# Side-chain changes in a minibinder against a DUF2383 domain

The binder covered a mostly helical surface of a DUF2383 domain-containing protein from a Gammaproteobacteria bacterium, where hydrophobic side chains lay beside a glycine-rich loop and several basic residues. All structures and binding outcomes here came from computation, not experiment.

Target sequence: MDTDMNWQEITDKLLKREWSAVETYQQVLHKAREELARNAEFQELATILSDHQQAASQLEARMQQPERRADGCFGGWGTWSKVVMGAASIFGDRVVLRALKAGEESGSKRYQEVLEATTAMPAELKPLFLDQLAKQQAHIRALDGLISRRLDLPIEPGT

Starting binder, 63 residues in three helices: DDSDERQEALYAFMMKIIKRLRANPDDDDDDDEEEIKEIIRWILDDMDEDELRDAYLAAQAAA

Backbone model:
Amino acid sequence: MDTDMNWQEITDKLLKREWSAVETYQQVLHKAREELARNAEFQELATILSDHQQAASQLEARMQQPERRADGCFGGWGTWSKVVMGAASIFGDRVVLRALKAGEESGSKRYQEVLEATTAMPAELKPLFLDQLAKQQAHIRALDGLISRRLDLPIEPGT
Amino acid sequence: DDSDERQEALYAFMMKIIKRLRANPDDDDDDDEEEIKEIIRWILDDMDEDELRDAYLAAQAAA
Repeated sequence: MDTDMNWQEITDKLLKREWSAVETYQQVLHKAREELARNAEFQELATILSDHQQAASQLEARMQQPERRADGCFGGWGTWSKVVMGAASIFGDRVVLRALKAGEESGSKRYQEVLEATTAMPAELKPLFLDQLAKQQAHIRALDGLISRRLDLPIEPGT
Repeated sequence: DDSDERQEALYAFMMKIIKRLRANPDDDDDDDEEEIKEIIRWILDDMDEDELRDAYLAAQAAA
């Protein structure tokens, strides 16, 4: 009886995390658009953004009370954005990719914890959560690749 | 070791910055704060020694 309410709260928290990811990737891509347009790094990050937008849409479709402010920029879902932008302002662009990776690792951990819960899971949620876990693990690997390429390139300006 | 001390100082500095960005204490969600701490720890644990040293120096200059 209370199981559906509990899973609604869990889904809402996951939805807020996906909106935070969307906002974070949008801000990163917006800052980089003029400098990185049409390169592989930009396109790879844009693909990850699209995956998070789809995840948010799918989670939102399972909310029984989707009454939320239309702004989308509310409360806690700016968490990744604040961490990423704060780190970038102090530590530079390499930390941005690490902050994005850390957010994906945190999200992957959250989906894994939900899938391992002993409370009965509604059958329609399990395939969604499994898909999102797999996608976030793929995002972690993609971000690792981007970080490694920056470390291996002679990127220091010849200055 | 000085590396652990640098990491703890960076953690405290990042928490201070992020608290300032939140600006609204009434928006404090305990789950959000735990998530922020986890993300920061993941960032710092992923850095190598040279990155930690450079970040520490940058944080001191920013303070």

Binder helix 1 rested against target Val83, Ile90 and Phe91. Helix 2 crossed target Trp80 and Ala102 and formed salt bridges with Arg17, Arg98, Lys101 and Lys109, while helix 3 met target Phe91 and Arg98. Each candidate carried script-chosen changes to the running best, initially the starting binder.

## 1. Leu21 to Thr, Glu35 to Asp, Asp46 to Ala

The modelled interface deteriorated. Leu21 had touched target Lys82, Glu35 had paired with target Arg17, and Asp46 with target Arg98 and Lys101. No reliable pose emerged, but alanine could not have kept Asp46's salt bridges.

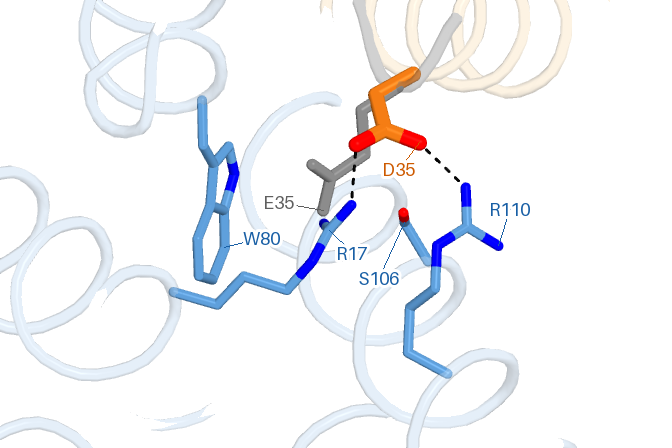
Binder Glu35 (gray) to Asp (orange), with target Arg17, Trp80, Ser106 and Arg110 (blue). Throughout, dashed lines are the polar contacts of just the one model drawn; the discussion ignores those that don't recur across predictions.

## 2. Phe13 to Leu, Glu51 to Ser, Ala55 to Thr

This candidate came out behind in the prediction. Phe13 and Ala55 had met target Ile90 and Phe91, respectively. The new placement was uncertain, although losing Glu51's salt bridge to target Arg98 may have contributed.

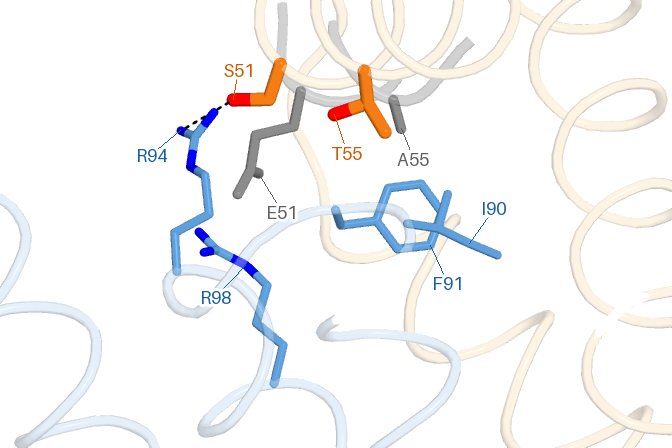
Glu51 to Ser and Ala55 to Thr, near target Phe91 and Arg98.

## 3. Phe13 to Met, Asp46 to Phe

The pair was predicted to be very harmful. It removed a ring beside target Ile90 and an acid facing target Arg98 and Lys101. Without a dependable pose, neither loss could be singled out.

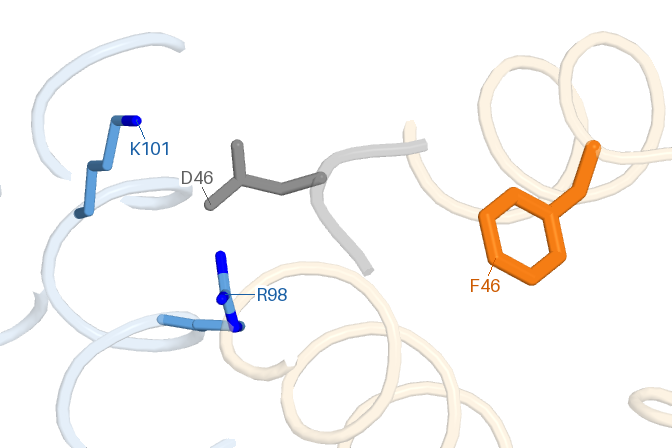
Asp46 to Phe, overlaid on the earlier pose, with target Arg98 and Lys101.

## 4. Arg22 to Asn, Glu35 to Lys

The modelled interface deteriorated sharply. Arg22 had only grazed target Lys82, whereas Glu35 had paired with target Arg17. Reversing that charge plausibly introduced repulsion, though the new contacts were unresolved.

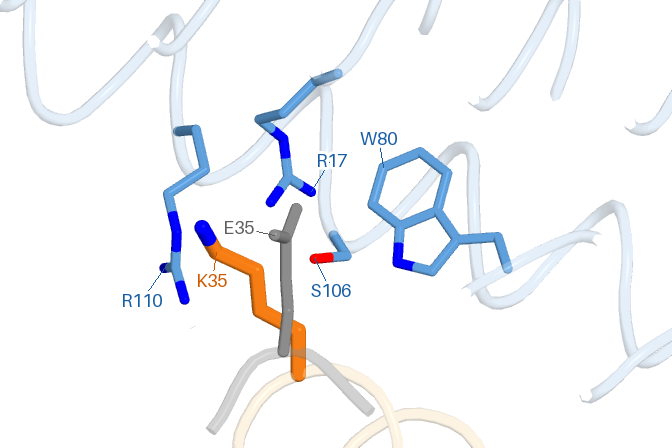
Glu35 to Lys, with target Arg17, Trp80 and Arg110.

## 5. Leu21 to Trp, Ile43 to Glu, Glu51 to Trp

The prediction put this candidate far behind, and it could not be placed reliably. Possible costs included bulk beside target Lys82, a charge where Ile43 had rested on target Ala99, and a lost salt bridge to target Arg98.

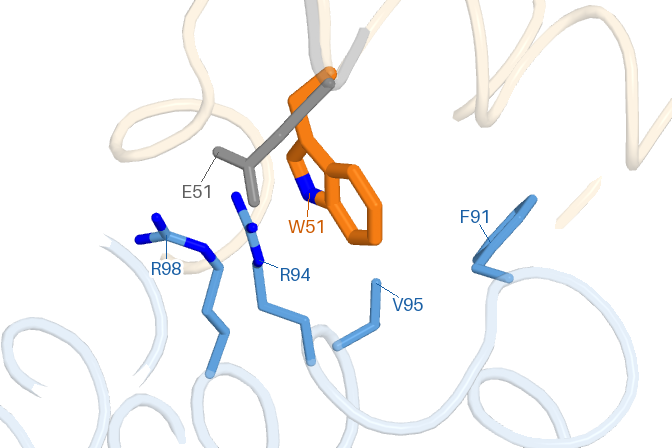
Glu51 to Trp, overlaid on the earlier pose, with target Phe91, Arg94, Val95 and Arg98.

## 6. Glu35 to Gln, Asp46 to Asn

These changes were predicted to be strongly harmful. Amides preserve the acids' approximate size but not their charge, suggesting that pairing with target Arg17, Arg98 or Lys101 mattered. No trustworthy pose was available to check this.

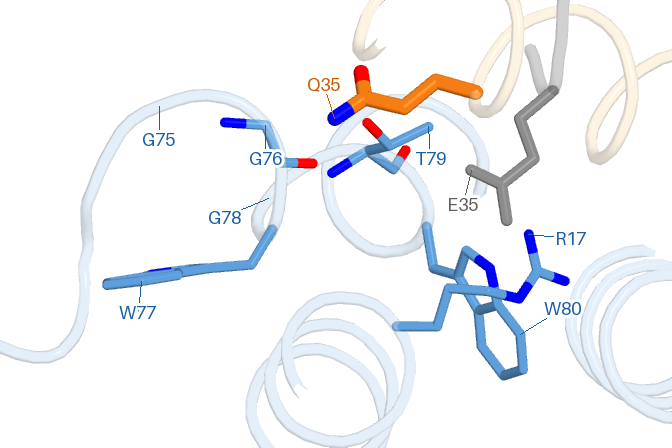
Glu35 to Gln, overlaid on the earlier pose, with target Arg17 and Gly75 through Trp80.

## 7. Ile18 to Val, Ile43 to Leu

The modelled interface improved, and this candidate became the running best. Val18 kept helix 1's contact with target Val83, while Leu43 in helix 2 reached target Arg98 as well as Ala99. Elsewhere, binder Glu38 gained a hydrogen bond to target Ser106, and binder Met47 left target Val95. Reshaping hydrophobic side chains may have let the helices settle better.

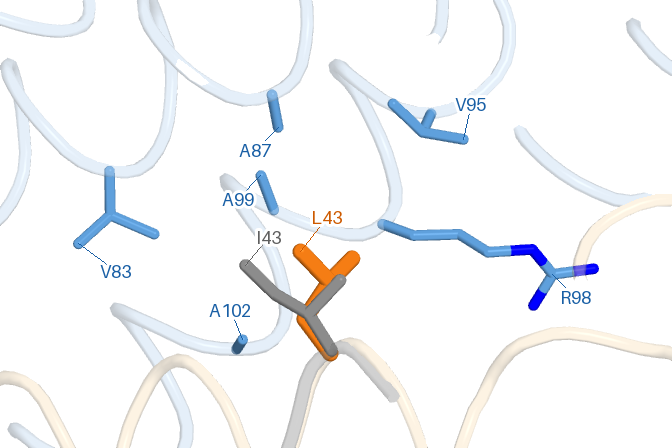
Ile43 to Leu, with target Val95, Arg98, Ala99 and Ala102.

## 8. Met14 to Phe, Leu21 to Ala, Glu35 to Asp

This candidate came out ahead in the prediction, and all three changes were carried forward. The pose shifted, and Phe14 touched target Val83 in addition to Ala87 and Phe91, plausibly filling that hydrophobic patch better. Ala21 met target Thr79 as well as Lys82, and Asp35 retained the salt bridge to target Arg17. Asp35 had also appeared in candidate 1, a reminder that a group's outcome need not apply to each member.

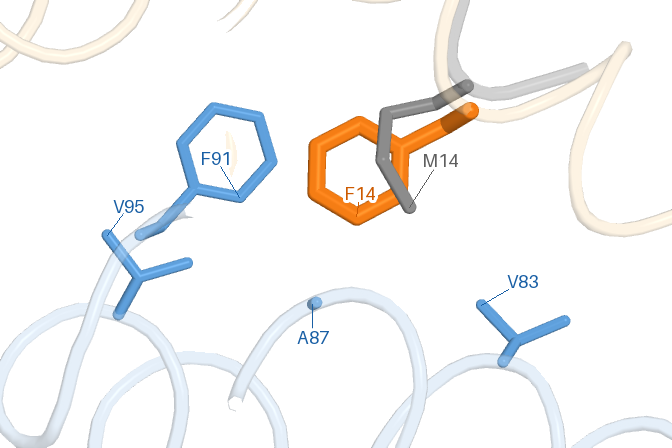
Met14 to Phe, with target Val83, Ala87, Phe91 and Val95.

## 9. Asp46 to Asn, Ala58 to Val

The modelled interface deteriorated greatly. Asn46 kept the backbone hydrogen bond to target Arg98 but lost the salt bridges to Arg98 and Lys101. Val58 in helix 3 added target Ile90 to its Phe91 contact, while binder Leu10 left Phe91. The missing charge was a likely cause, though valine may have contributed.

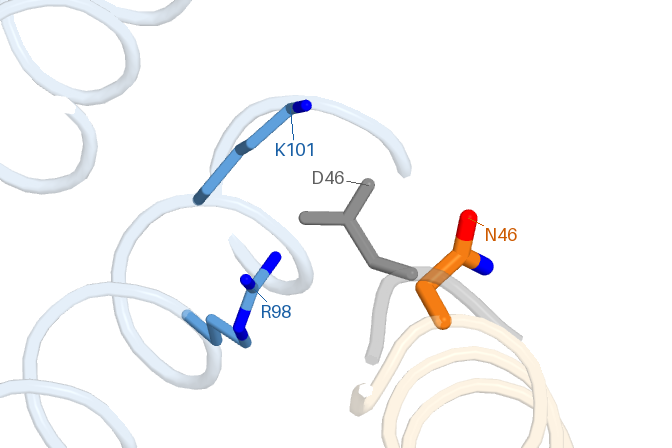
Asp46 to Asn, with target Arg98 and Lys101.

## 10. Phe13 to Tyr, Ile39 to Val, Asp46 to Pro

This combination fell far behind in the prediction and yielded no credible pose. Tyrosine added a hydroxyl near target Ile90 and Phe91, and valine shortened a side chain nestled against target Trp80 and Ala102. Proline removed an acid and may also have distorted helix 2.

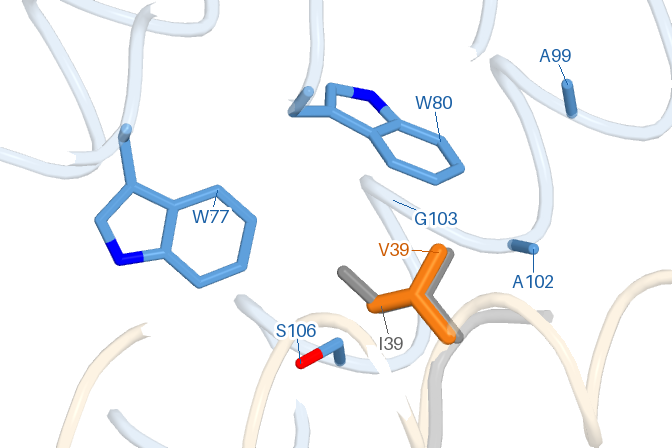
Ile39 to Val, with target Trp77, Trp80, Ala102, Gly103 and Ser106.

## 11. Asp32 to Glu, Trp42 to Ala, Asp46 to His

The set was predicted to be harmful. Glu32, in a loop, still touched target Trp77. Ala42 met only target Ala102, where tryptophan had covered Glu105, Ser106 and Lys109. His46 stayed against target Arg98 and Lys101 without salt bridges. Either loss could have mattered.

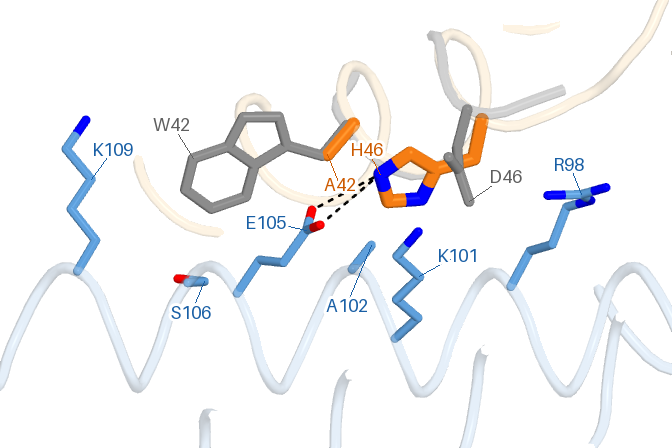
Asp46 to His and Trp42 to Ala, with target Arg98, Lys101, Glu105 and Lys109.

## 12. Ala21 to Arg, Arg22 to Tyr

The prediction placed this helix 1 pair behind. Arg21 kept target Thr79 but lost Lys82, while Tyr22 kept Thr79 and added a hydrogen bond to the backbone of target Gly76. These contacts did not clearly explain the result.

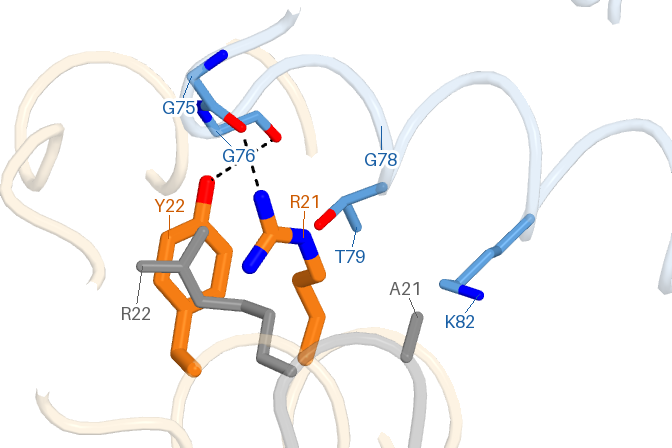
Ala21 to Arg and Arg22 to Tyr, with the old binder overlaid on the new pose, near target Gly76, Thr79 and Lys82.

## 13. Asp28 to Met, Ile39 to Val, Ala55 to Glu

A large deterioration of the modelled interface followed, leaving the pose uncertain. Loop residue Asp28 had made no stable contact, so likelier causes were reduced packing against target Trp80 or a charge beside target Phe91.

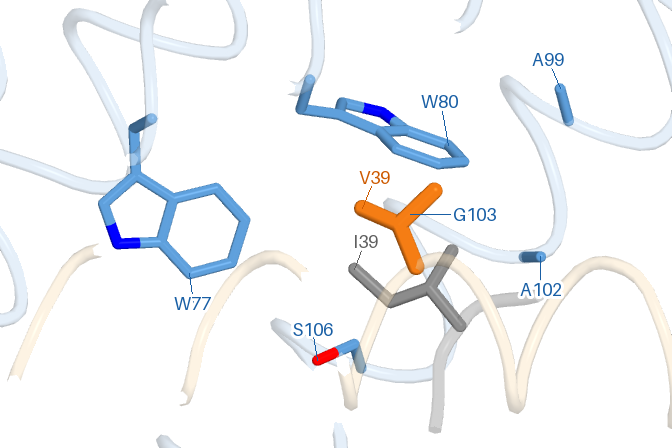
Ile39 to Val, overlaid on the earlier pose, with target Trp77, Trp80 and Ala102.

## 14. Ile17 to Met, Asp31 to Glu, Ala55 to Tyr

Together these changes were predicted to be helpful, giving a new running best. Met17 extended from target Val83 to Gly86 and Ala87, and Tyr55 reached target Val95 as well as Phe91. In the loop, Glu31 exchanged a salt bridge with target Lys13 for hydrogen bonds to target Ser20 and the backbone of Thr79 and Trp80. Longer reach may have helped at any of these positions.

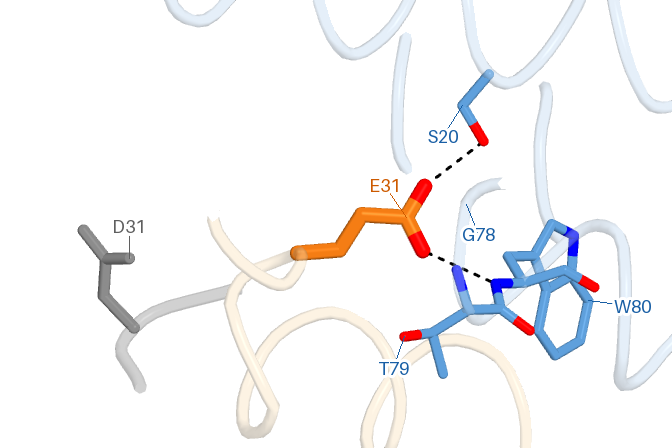
Asp31 to Glu, with the old binder overlaid on the new pose, near target Ser20, Thr79 and Trp80.

## 15. Leu43 to Tyr, Glu51 to Tyr, Asp54 to Trp

This candidate came out far behind in the prediction. Tyr43 added target Val95 and Ala102, and Trp54, at a previously unengaged position, reached target Phe91, Pro154 and Pro157. However, Tyr51 lost the salt bridge to target Arg98, binder Leu10 and Val18 lost packing, and binder Asp46 approached the like-charged target Glu105. These costs apparently outweighed the new contacts.

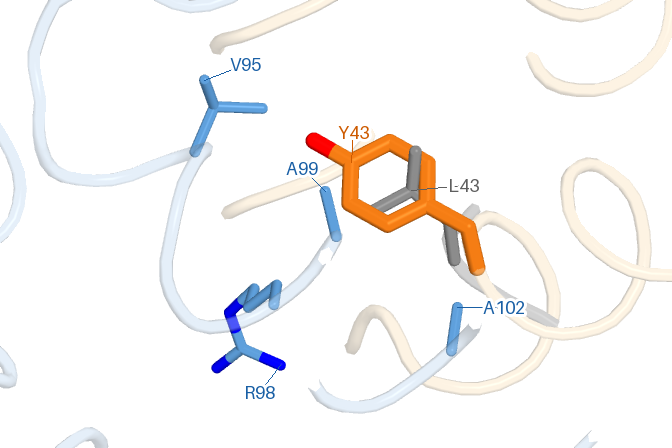
Leu43 to Tyr, with target Val95, Arg98, Ala99 and Ala102.

## 16. Asp32 to Glu, Trp42 to Asn

The pair was predicted to be harmless but offered no clear gain, and was not kept. Unlike Asp32, Glu32 touched target Trp77 and hydrogen-bonded to the Thr79 backbone. Asn42 kept target Ala102 but lost Glu105, Ser106 and Lys109. The effects may have cancelled, or both may have been small.

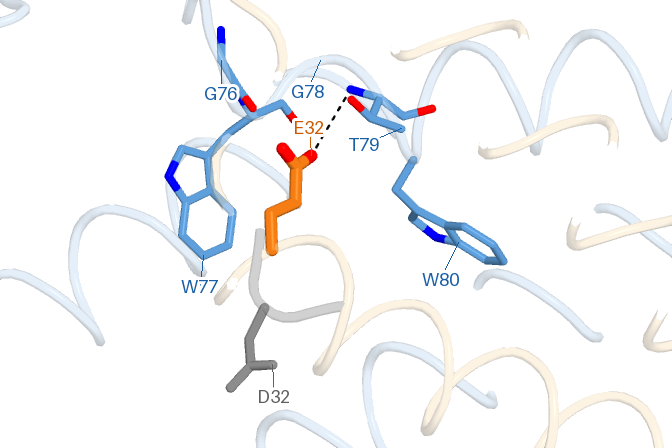
Asp32 to Glu, with target Gly76 through Trp80.

## What the predictions favored

Candidate 14 was the overall best, combining its changes with those of candidates 7 and 8. Its interface was confidently modelled and came out far ahead of the start.

Final binder: DDSDERQEALYAFFMKMVKRARANPDDDDDEDEEDIKEIIRWLLDDMDEDELRDYYLAAQAAA

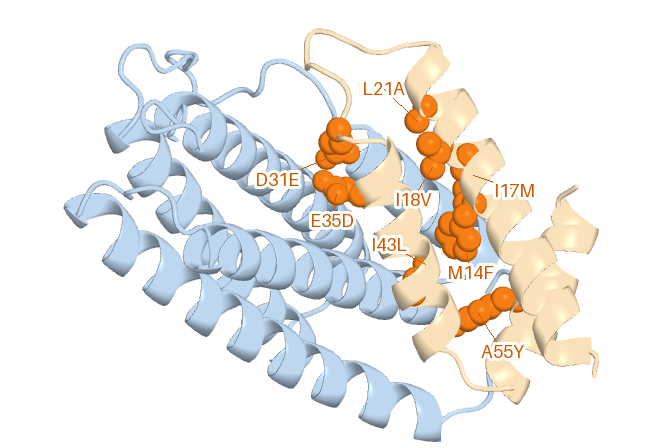
The final complex, with the target pale blue, the binder pale orange and side chains differing from the start as orange spheres.

The predictions favored a hydrophobic center. Binder Leu10, Phe13, Phe14, Met17, Val18 and Tyr55 covered the target patch from Val83 to Val95, while binder Ile39 and Leu43 fitted against target Trp80, Ala99 and Ala102. Around this center they favored acids: binder Asp35 facing target Arg17, binder Asp46 and Glu51 at the target's Arg98 and Lys101 patch, and binder Glu31 hydrogen-bonding to target Ser20 and nearby backbone. Binder Trp42 appeared replaceable, at least alongside Glu32.

The predictions disfavored candidates that removed the negative charge at binder position 35, 46 or 51, shortened Ile39, or placed an acid at 43 or 55. Because no change was tested alone, these preferences remain inferences from combinations.